The starting design is a nanobody that rests its CDR loops on a partly hydrophobic face of the ribonuclease P protein component from the Solemya velesiana gill symbiont. Every structure and outcome here is computed, and none is measured.

Target sequence: MTAVKARFPRSSRLLKPAEFSRVFERPGKSVDNCFTVFYRSNDLEGPRLGLAISKKNVRRAVDRNLIKRLIRESFRIRQPQLGGLDIIVMARRNLPIGDRSALRDSLDKHWSNLVKRNKKR

Starting nanobody: QVQLVESGGGLVQAGGSLTLSCVASGRISNDYWVGWFRQAPGKEREFVAAILLIIGVTNYADSVKGRFTISRDDAKNTVYLQMNSLKPEETAVYYCAAVSLLSDSIRSGEYDYWGQGTQVTVSS

Computed backbone of the complex, before any changes:
Amino acid sequence: MTAVKARFPRSSRLLKPAEFSRVFERPGKSVDNCFTVFYRSNDLEGPRLGLAISKKNVRRAVDRNLIKRLIRESFRIRQPQLGGLDIIVMARRNLPIGDRSALRDSLDKHWSNLVKRNKKR
Amino acid sequence: QVQLVESGGGLVQAGGSLTLSCVASGRISNDYWVGWFRQAPGKEREFVAAILLIIGVTNYADSVKGRFTISRDDAKNTVYLQMNSLKPEETAVYYCAAVSLLSDSIRSGEYDYWGQGTQVTVSS
């Protein structure tokens, strides 16, 4: 018996190539200047998060790690509202890496968009 | 805006091997699926294999798993389909196709760009 809601556990992560492939075959999408967020319904009790933060779009490793941390933290906060979605976040080129507030606001808007789209099912 | 040119088709004996190539040009980017479909005479076109360029994940039709391998060479903008242990029923025109993750077509499983096709004939 595990306290699933205490942290961001590995069961809430997309890690295997097949898990990414499933989302990318037929993704829903939410797009802005900072991120492109892809999603697909799963048959699970809660959401899972995968990250596709490429060197081509975010050159410096320190910046990629910062962005990954911001995404995970933002996801954890909204996790109870997201329902059964597999979600992949891709960073856009030219995102304002030095403006954490803008990045966080963008992520929160994406989560809200996903919640709305999930309700319409 | 994306052009796809296939090559490498031909005649091969059953059990033999063949490699198809698809050279992509134009406004193709890493957020594309690039893959292969085939159509035998009198049959519907069917999916064979695809690769997503940004992260290299692959999909295969069940009928070809373990025998076919899709791969890419990013420097040459080329996607390859290595076909081993070919069967006569795999005789078909093989098409390269591409679709962006951002395209509306992807939600219905459709591909937007298609090559002219290359003939593969597997003799008994």

Numbering runs sequentially along each chain. The binder's W33, L52, I55 and L101 surround the target's helical F24, while binder L101 and L102 meet target F38 and binder I54 meets target M90, both on strands. Binder N59 hydrogen-bonds to target S21 and E25, and binder D104 forms a salt bridge with target K29. Each round edits the parent sequence, meaning the best design so far.

## Round 1: T58Y

What does T58Y do in CDR2? It comes out behind in the prediction. The threonine only grazes target S21, yet with tyrosine the binder has no reliable placement. So faint a contact does not explain the loss.

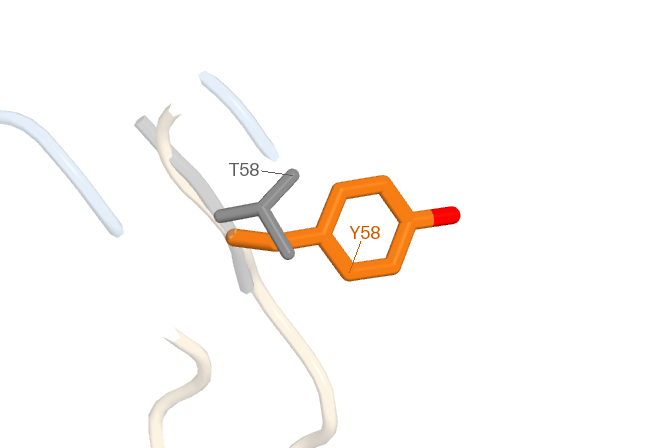
T58Y is shown with no target residue near enough to draw; in close-ups the old side chain is gray, the new one orange and target residues blue. These views use one predicted model apiece and draw its polar contacts as dashes; some don't hold up in repeat predictions, and the text doesn't count them.

## Round 2: L101K

How does L101K fare in CDR3? It is expected to reduce affinity sharply. Leucine lies against target F24 and F38, whereas the lysine variant finds no convincing position. Burying a charge beside these aromatic rings is probably costly.

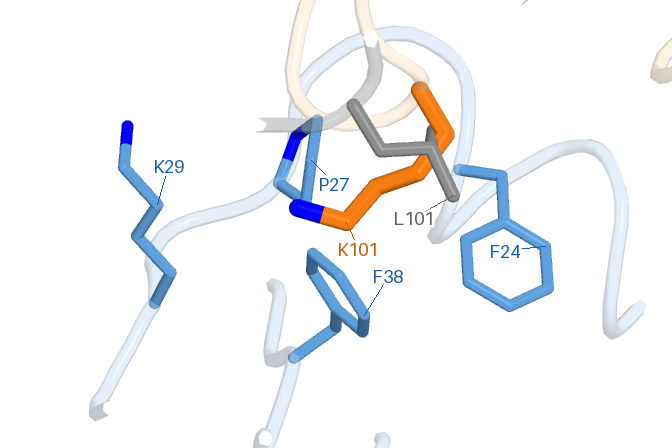
L101K is laid onto the earlier pose, beside target F24, P27, K29 and F38.

## Round 3: S108A

Does S108A, which removes a CDR3 hydroxyl, matter? The prediction is about level, and the parent sequence stays. A marginal contact with target R26 fades and the binder shifts. It gains contacts with target A52, S54 and K56, but its W33 loses a hydrogen bond to target F24, and some packing on target F20 and E25 goes. These changes may cancel.

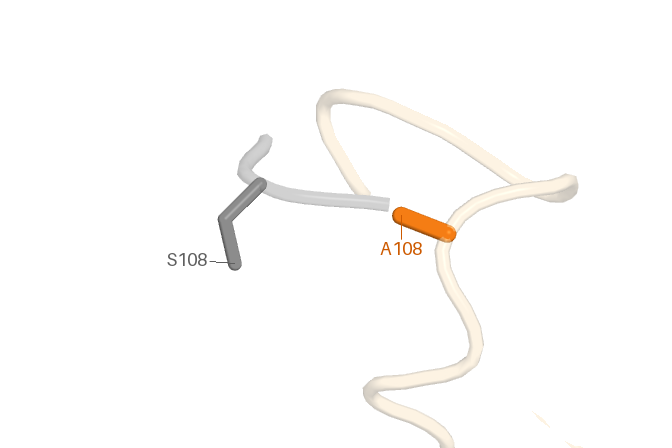
S108A is shown with the old binder laid onto the new pose and no target residue close enough to draw.

## Round 4: I55G+L102D

What follows from I55G+L102D? The pair falls far behind in the prediction. In the parent sequence, I55 covers target F20 and F24, while L102 meets target F38 and bonds through its backbone to target K29. The variant yields no dependable complex. Both edits remove hydrophobic surface, so either could be responsible.

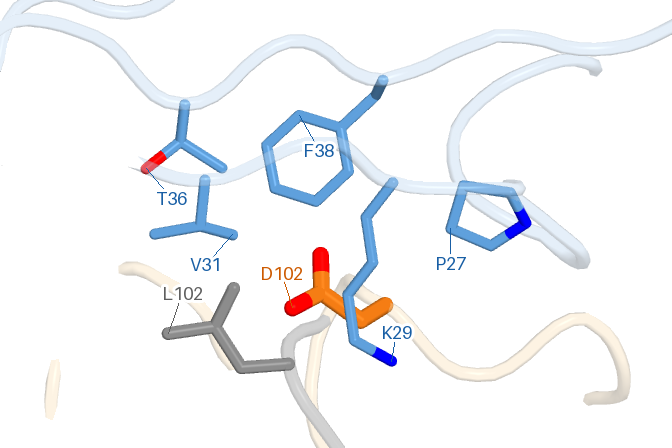
L102D is laid onto the earlier pose, near target P27, K29, V31, T36 and F38.

## Round 5: S103W+I106W

How does CDR3 respond to S103W+I106W? Predicted affinity drops steeply. Binder S103 originally skims target K29, and binder I106 rests on target E25 and P27. With the tryptophans, no clear binding arrangement emerges, perhaps because one or both rings crowd the interface.

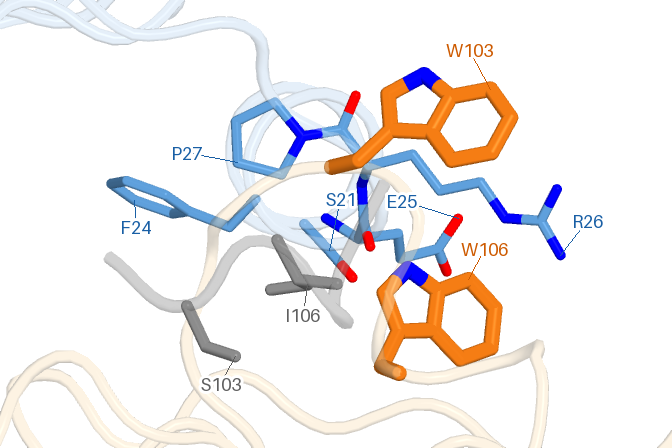
S103W+I106W is laid onto the earlier pose, with target S21 and F24 through P27.

## Round 6: L101I

What happens when L101I swaps leucine for its isomer? It comes out far ahead in the prediction and becomes the parent sequence. The side chain keeps target F38 and trades target F24 for M90. The binder shifts too: its L53 backbone hydrogen-bonds to target K56, its I55 moves from target F20 to A52, and its W33 gives up the bond to target F24.

Branching nearer the backbone may fit the hydrophobic strand surface better. Round 3 brings a similar shift without benefit, so movement alone is an unlikely explanation.

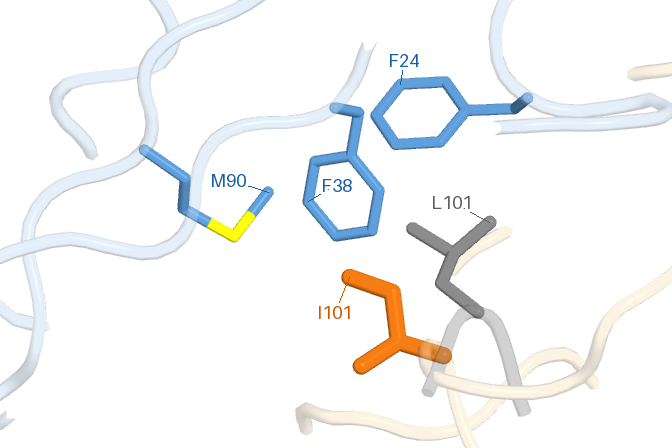
L101I is shown with target F24, F38 and M90.

## Round 7: S105N

And S105N, further along CDR3? This edit is expected to enhance affinity and is carried forward. Serine hardly reaches target E25, while asparagine settles against target R26. Next door, binder I106 gains packing and a backbone-to-backbone hydrogen bond with target E25, suggesting that the longer polar side chain helps seat the loop.

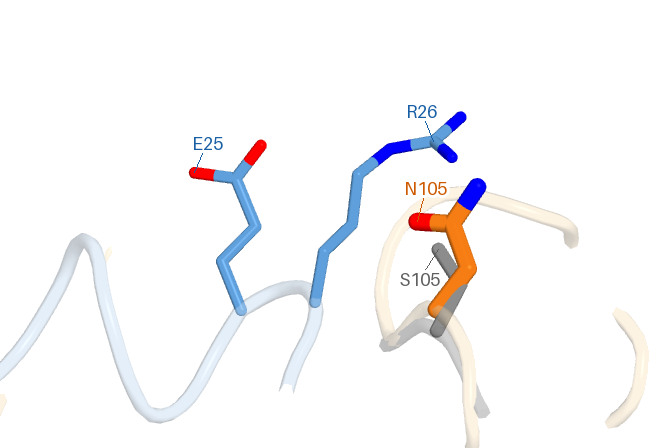
S105N appears beside target E25 and R26.

## Round 8: N30Q+I55Y

What do the larger side chains of N30Q+I55Y bring? They come out behind in the prediction. Glutamine touches target K56 as asparagine does. Tyrosine keeps target F24 and A52, adds M90 and hydrogen-bonds to the A52 backbone. However, target K56 loses its hydrogen bond to binder L53 and its salt bridge to framework D74. Those losses may outweigh the gains, though neither edit can be singled out.

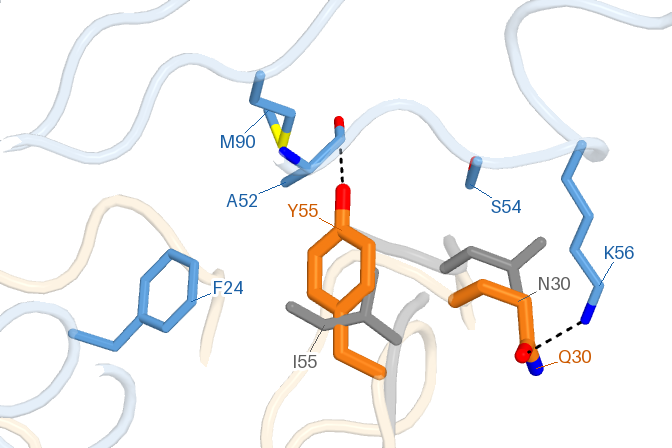
N30Q+I55Y is drawn with target F24, A52, S54, K56 and M90.

## Round 9: N30T+I55V

What about N30T+I55V at the same positions? A large loss of affinity is predicted. Threonine still meets target K56, but valine gives up isoleucine's packing on target F24 and A52, merely brushing A52, S54 and M90. The bond from binder L53 to target K56 also goes. Valine may be too short, although its effect is not isolated.

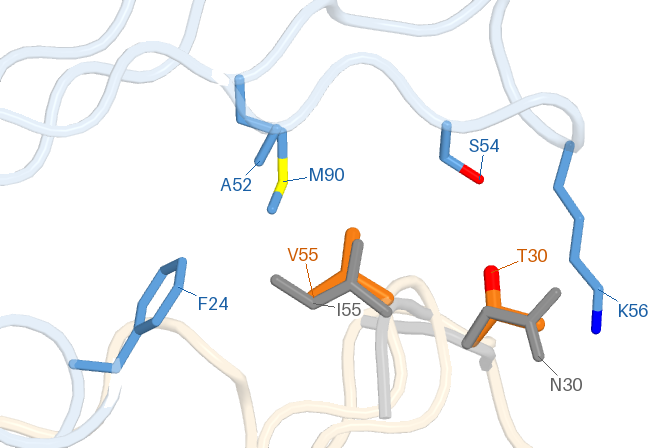
N30T+I55V is drawn with target F24, A52, S54, K56 and M90.

## Round 10: R107L

How does R107L, which removes a CDR3 charge, turn out? It is expected to reduce affinity. Leucine still lies against target E25 but cannot replace arginine's salt bridge, and binder N59 loses its hydrogen bond to that glutamate. The carboxylate seems to prefer polar partners.

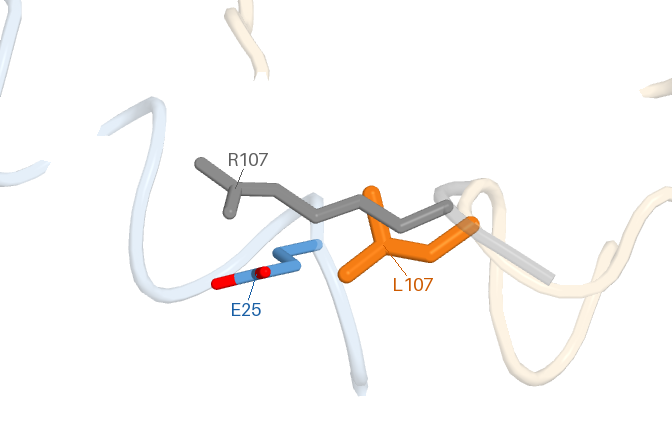
R107L is shown next to target E25.

## Round 11: I106Y

Where does I106Y leave the design? It lands far behind in the prediction. Isoleucine holds target E25 through packing and a backbone bond, whereas tyrosine leans on target F24 and bonds to its backbone. Binder N59 loses its bonds to target S21 and E25, as does binder L53 to target K56. The ring plausibly disturbs the wider fit, which agrees with round 5.

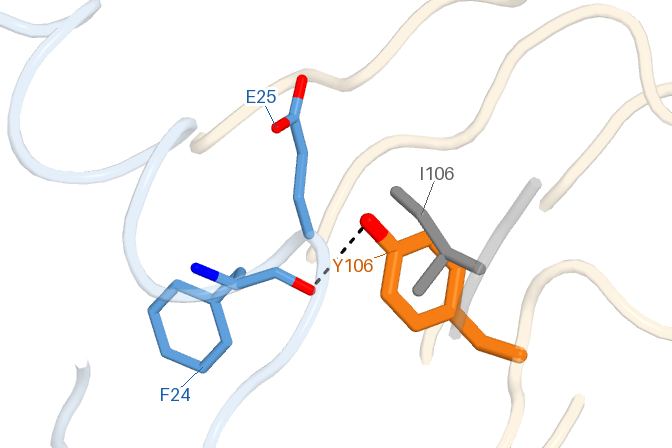
I106Y appears with target F24 and E25.

## Round 12: N30Q+N105Y

What is the effect of N30Q+N105Y? Together they are expected to reduce affinity greatly. Binder position 30 stays on target K56, while tyrosine leaves target R26 to bond with the F24 backbone. New contacts form with target V31 and N57, but binder L53 and N59 lose the same bonds as in round 11. Bulk in CDR3 is a possible cause, though N30Q may contribute.

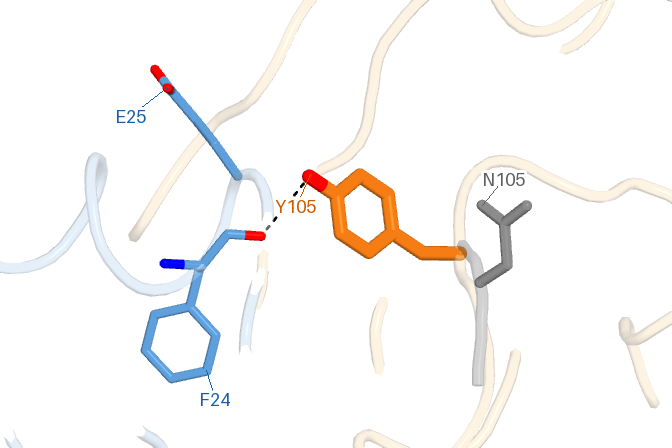
N105Y is shown near target F24 and E25, with the old binder laid onto the new pose.

## Round 13: N59L

How does N59L, similar in size but nonpolar, compare? It trails the parent sequence in the prediction. Leucine touches target E25 but cannot make the amide's hydrogen bonds to S21 and E25, a likely reason for the loss. Binder N105 also lets go of target R26, and binder I106 loses its backbone bond.

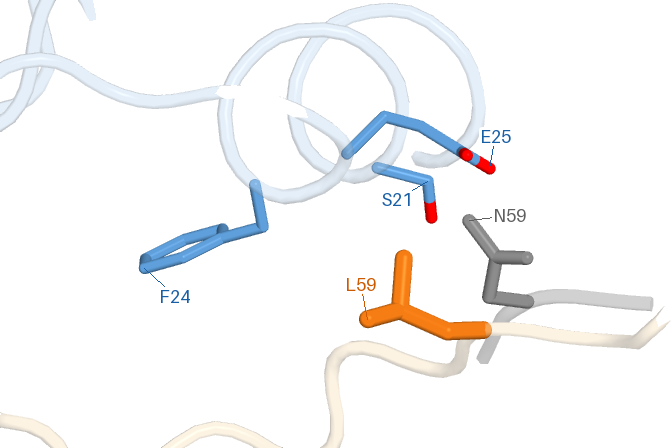
N59L is drawn with target S21, F24 and E25.

## Round 14: L52G

What comes of L52G in CDR2? Modelled affinity falls. Leucine presses against target F24, while glycine makes no lasting contact. The edit probably uncovers part of the ring and may also loosen the loop.

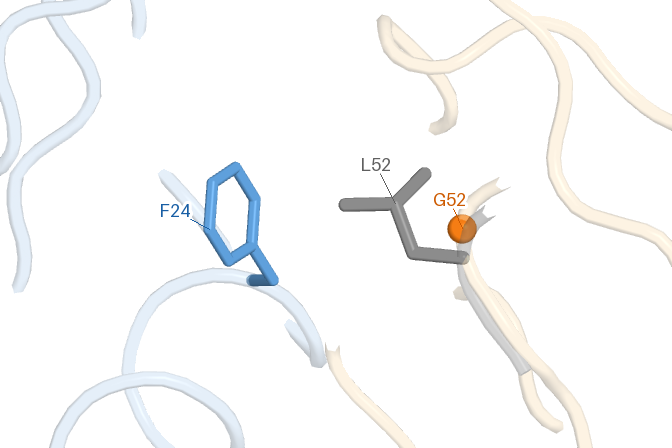
L52G is shown beside target F24.

## Round 15: I101M+S103A

How does I101M+S103A do in CDR3? The pair comes out ahead in the prediction, and both edits join the parent sequence. Isoleucine at this stage touches target F24, F38 and M90, and methionine keeps the latter two. Alanine, like serine, only skims target P27 and K29. Flexible methionine may fit the strands more comfortably, but the contacts show no clear gain and neither edit is tested alone.

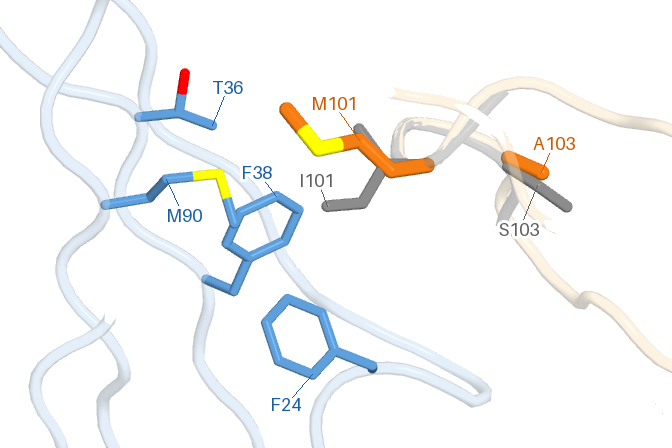
I101M+S103A appears with target F24, T36, F38 and M90.

## Round 16: I54V

Does trimming CDR2 with I54V change anything? Expected affinity is essentially unchanged, so isoleucine stays. Valine keeps target M90 and replaces packing on target S54 with a backbone hydrogen bond, apparently an even trade.

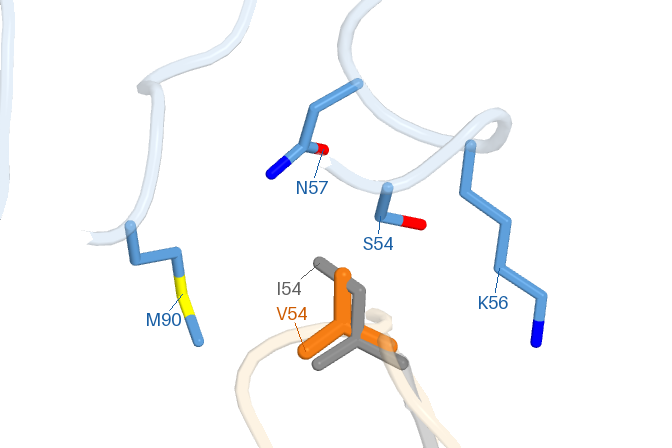
I54V is drawn with target S54, K56, N57 and M90.

## Round 17: A103T

What does A103T do in CDR3? It roughly ties in the prediction and is not kept. Either side chain only brushes target P27 and K29, which suggests that this spot accepts various small residues. A new backbone bond from binder I54 to target S54 brings no evident benefit.

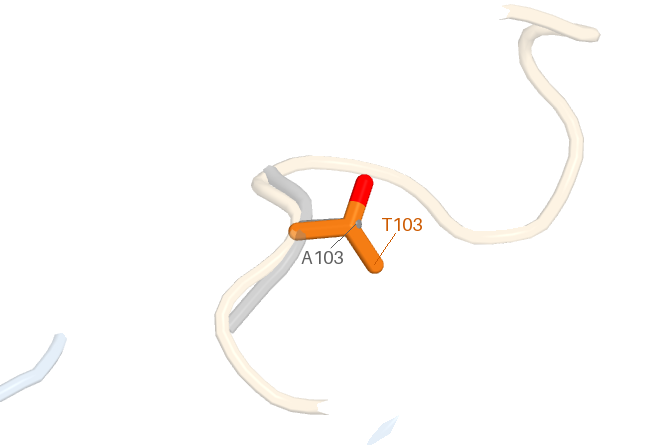
A103T is shown with no target residue close enough to draw.

## The final design

The best design carries L101M+S103A+S105N and comes out far ahead of the start in the prediction, with a confidently modelled interface.

Final nanobody: QVQLVESGGGLVQAGGSLTLSCVASGRISNDYWVGWFRQAPGKEREFVAAILLIIGVTNYADSVKGRFTISRDDAKNTVYLQMNSLKPEETAVYYCAAVSMLADNIRSGEYDYWGQGTQVTVSS

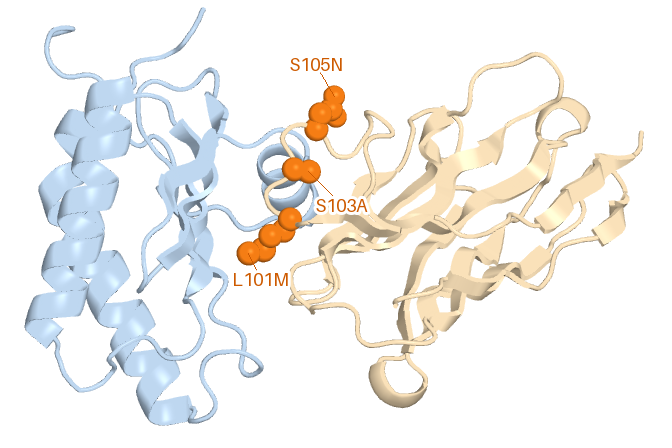
The final complex shows the target in pale blue and the binder in pale orange, with side chains that differ from the start as orange spheres.

The predictions favor aliphatic cover for the target's F24, F38, A52 and M90. On the binder, that means methionine or isoleucine at 101, leucine at 52 and 102, isoleucine at 55, and isoleucine or valine at 54.

Around this core they favor matched polar partners: binder N59 for target S21 and E25, binder R107 and the I106 backbone for target E25, binder N105 against target R26, and binder D104 for target K29. Target K56 is held by the binder's L53 backbone and D74. Binder position 103 accepts small side chains.

The predictions argue against a positive charge at binder position 101, removing the side chain at 52, leucine at 59 or 107, and an aromatic ring at 106. Resizing 55, charging 102 and placing rings at 103 or 105 also look unfavorable, though that evidence comes only from paired edits.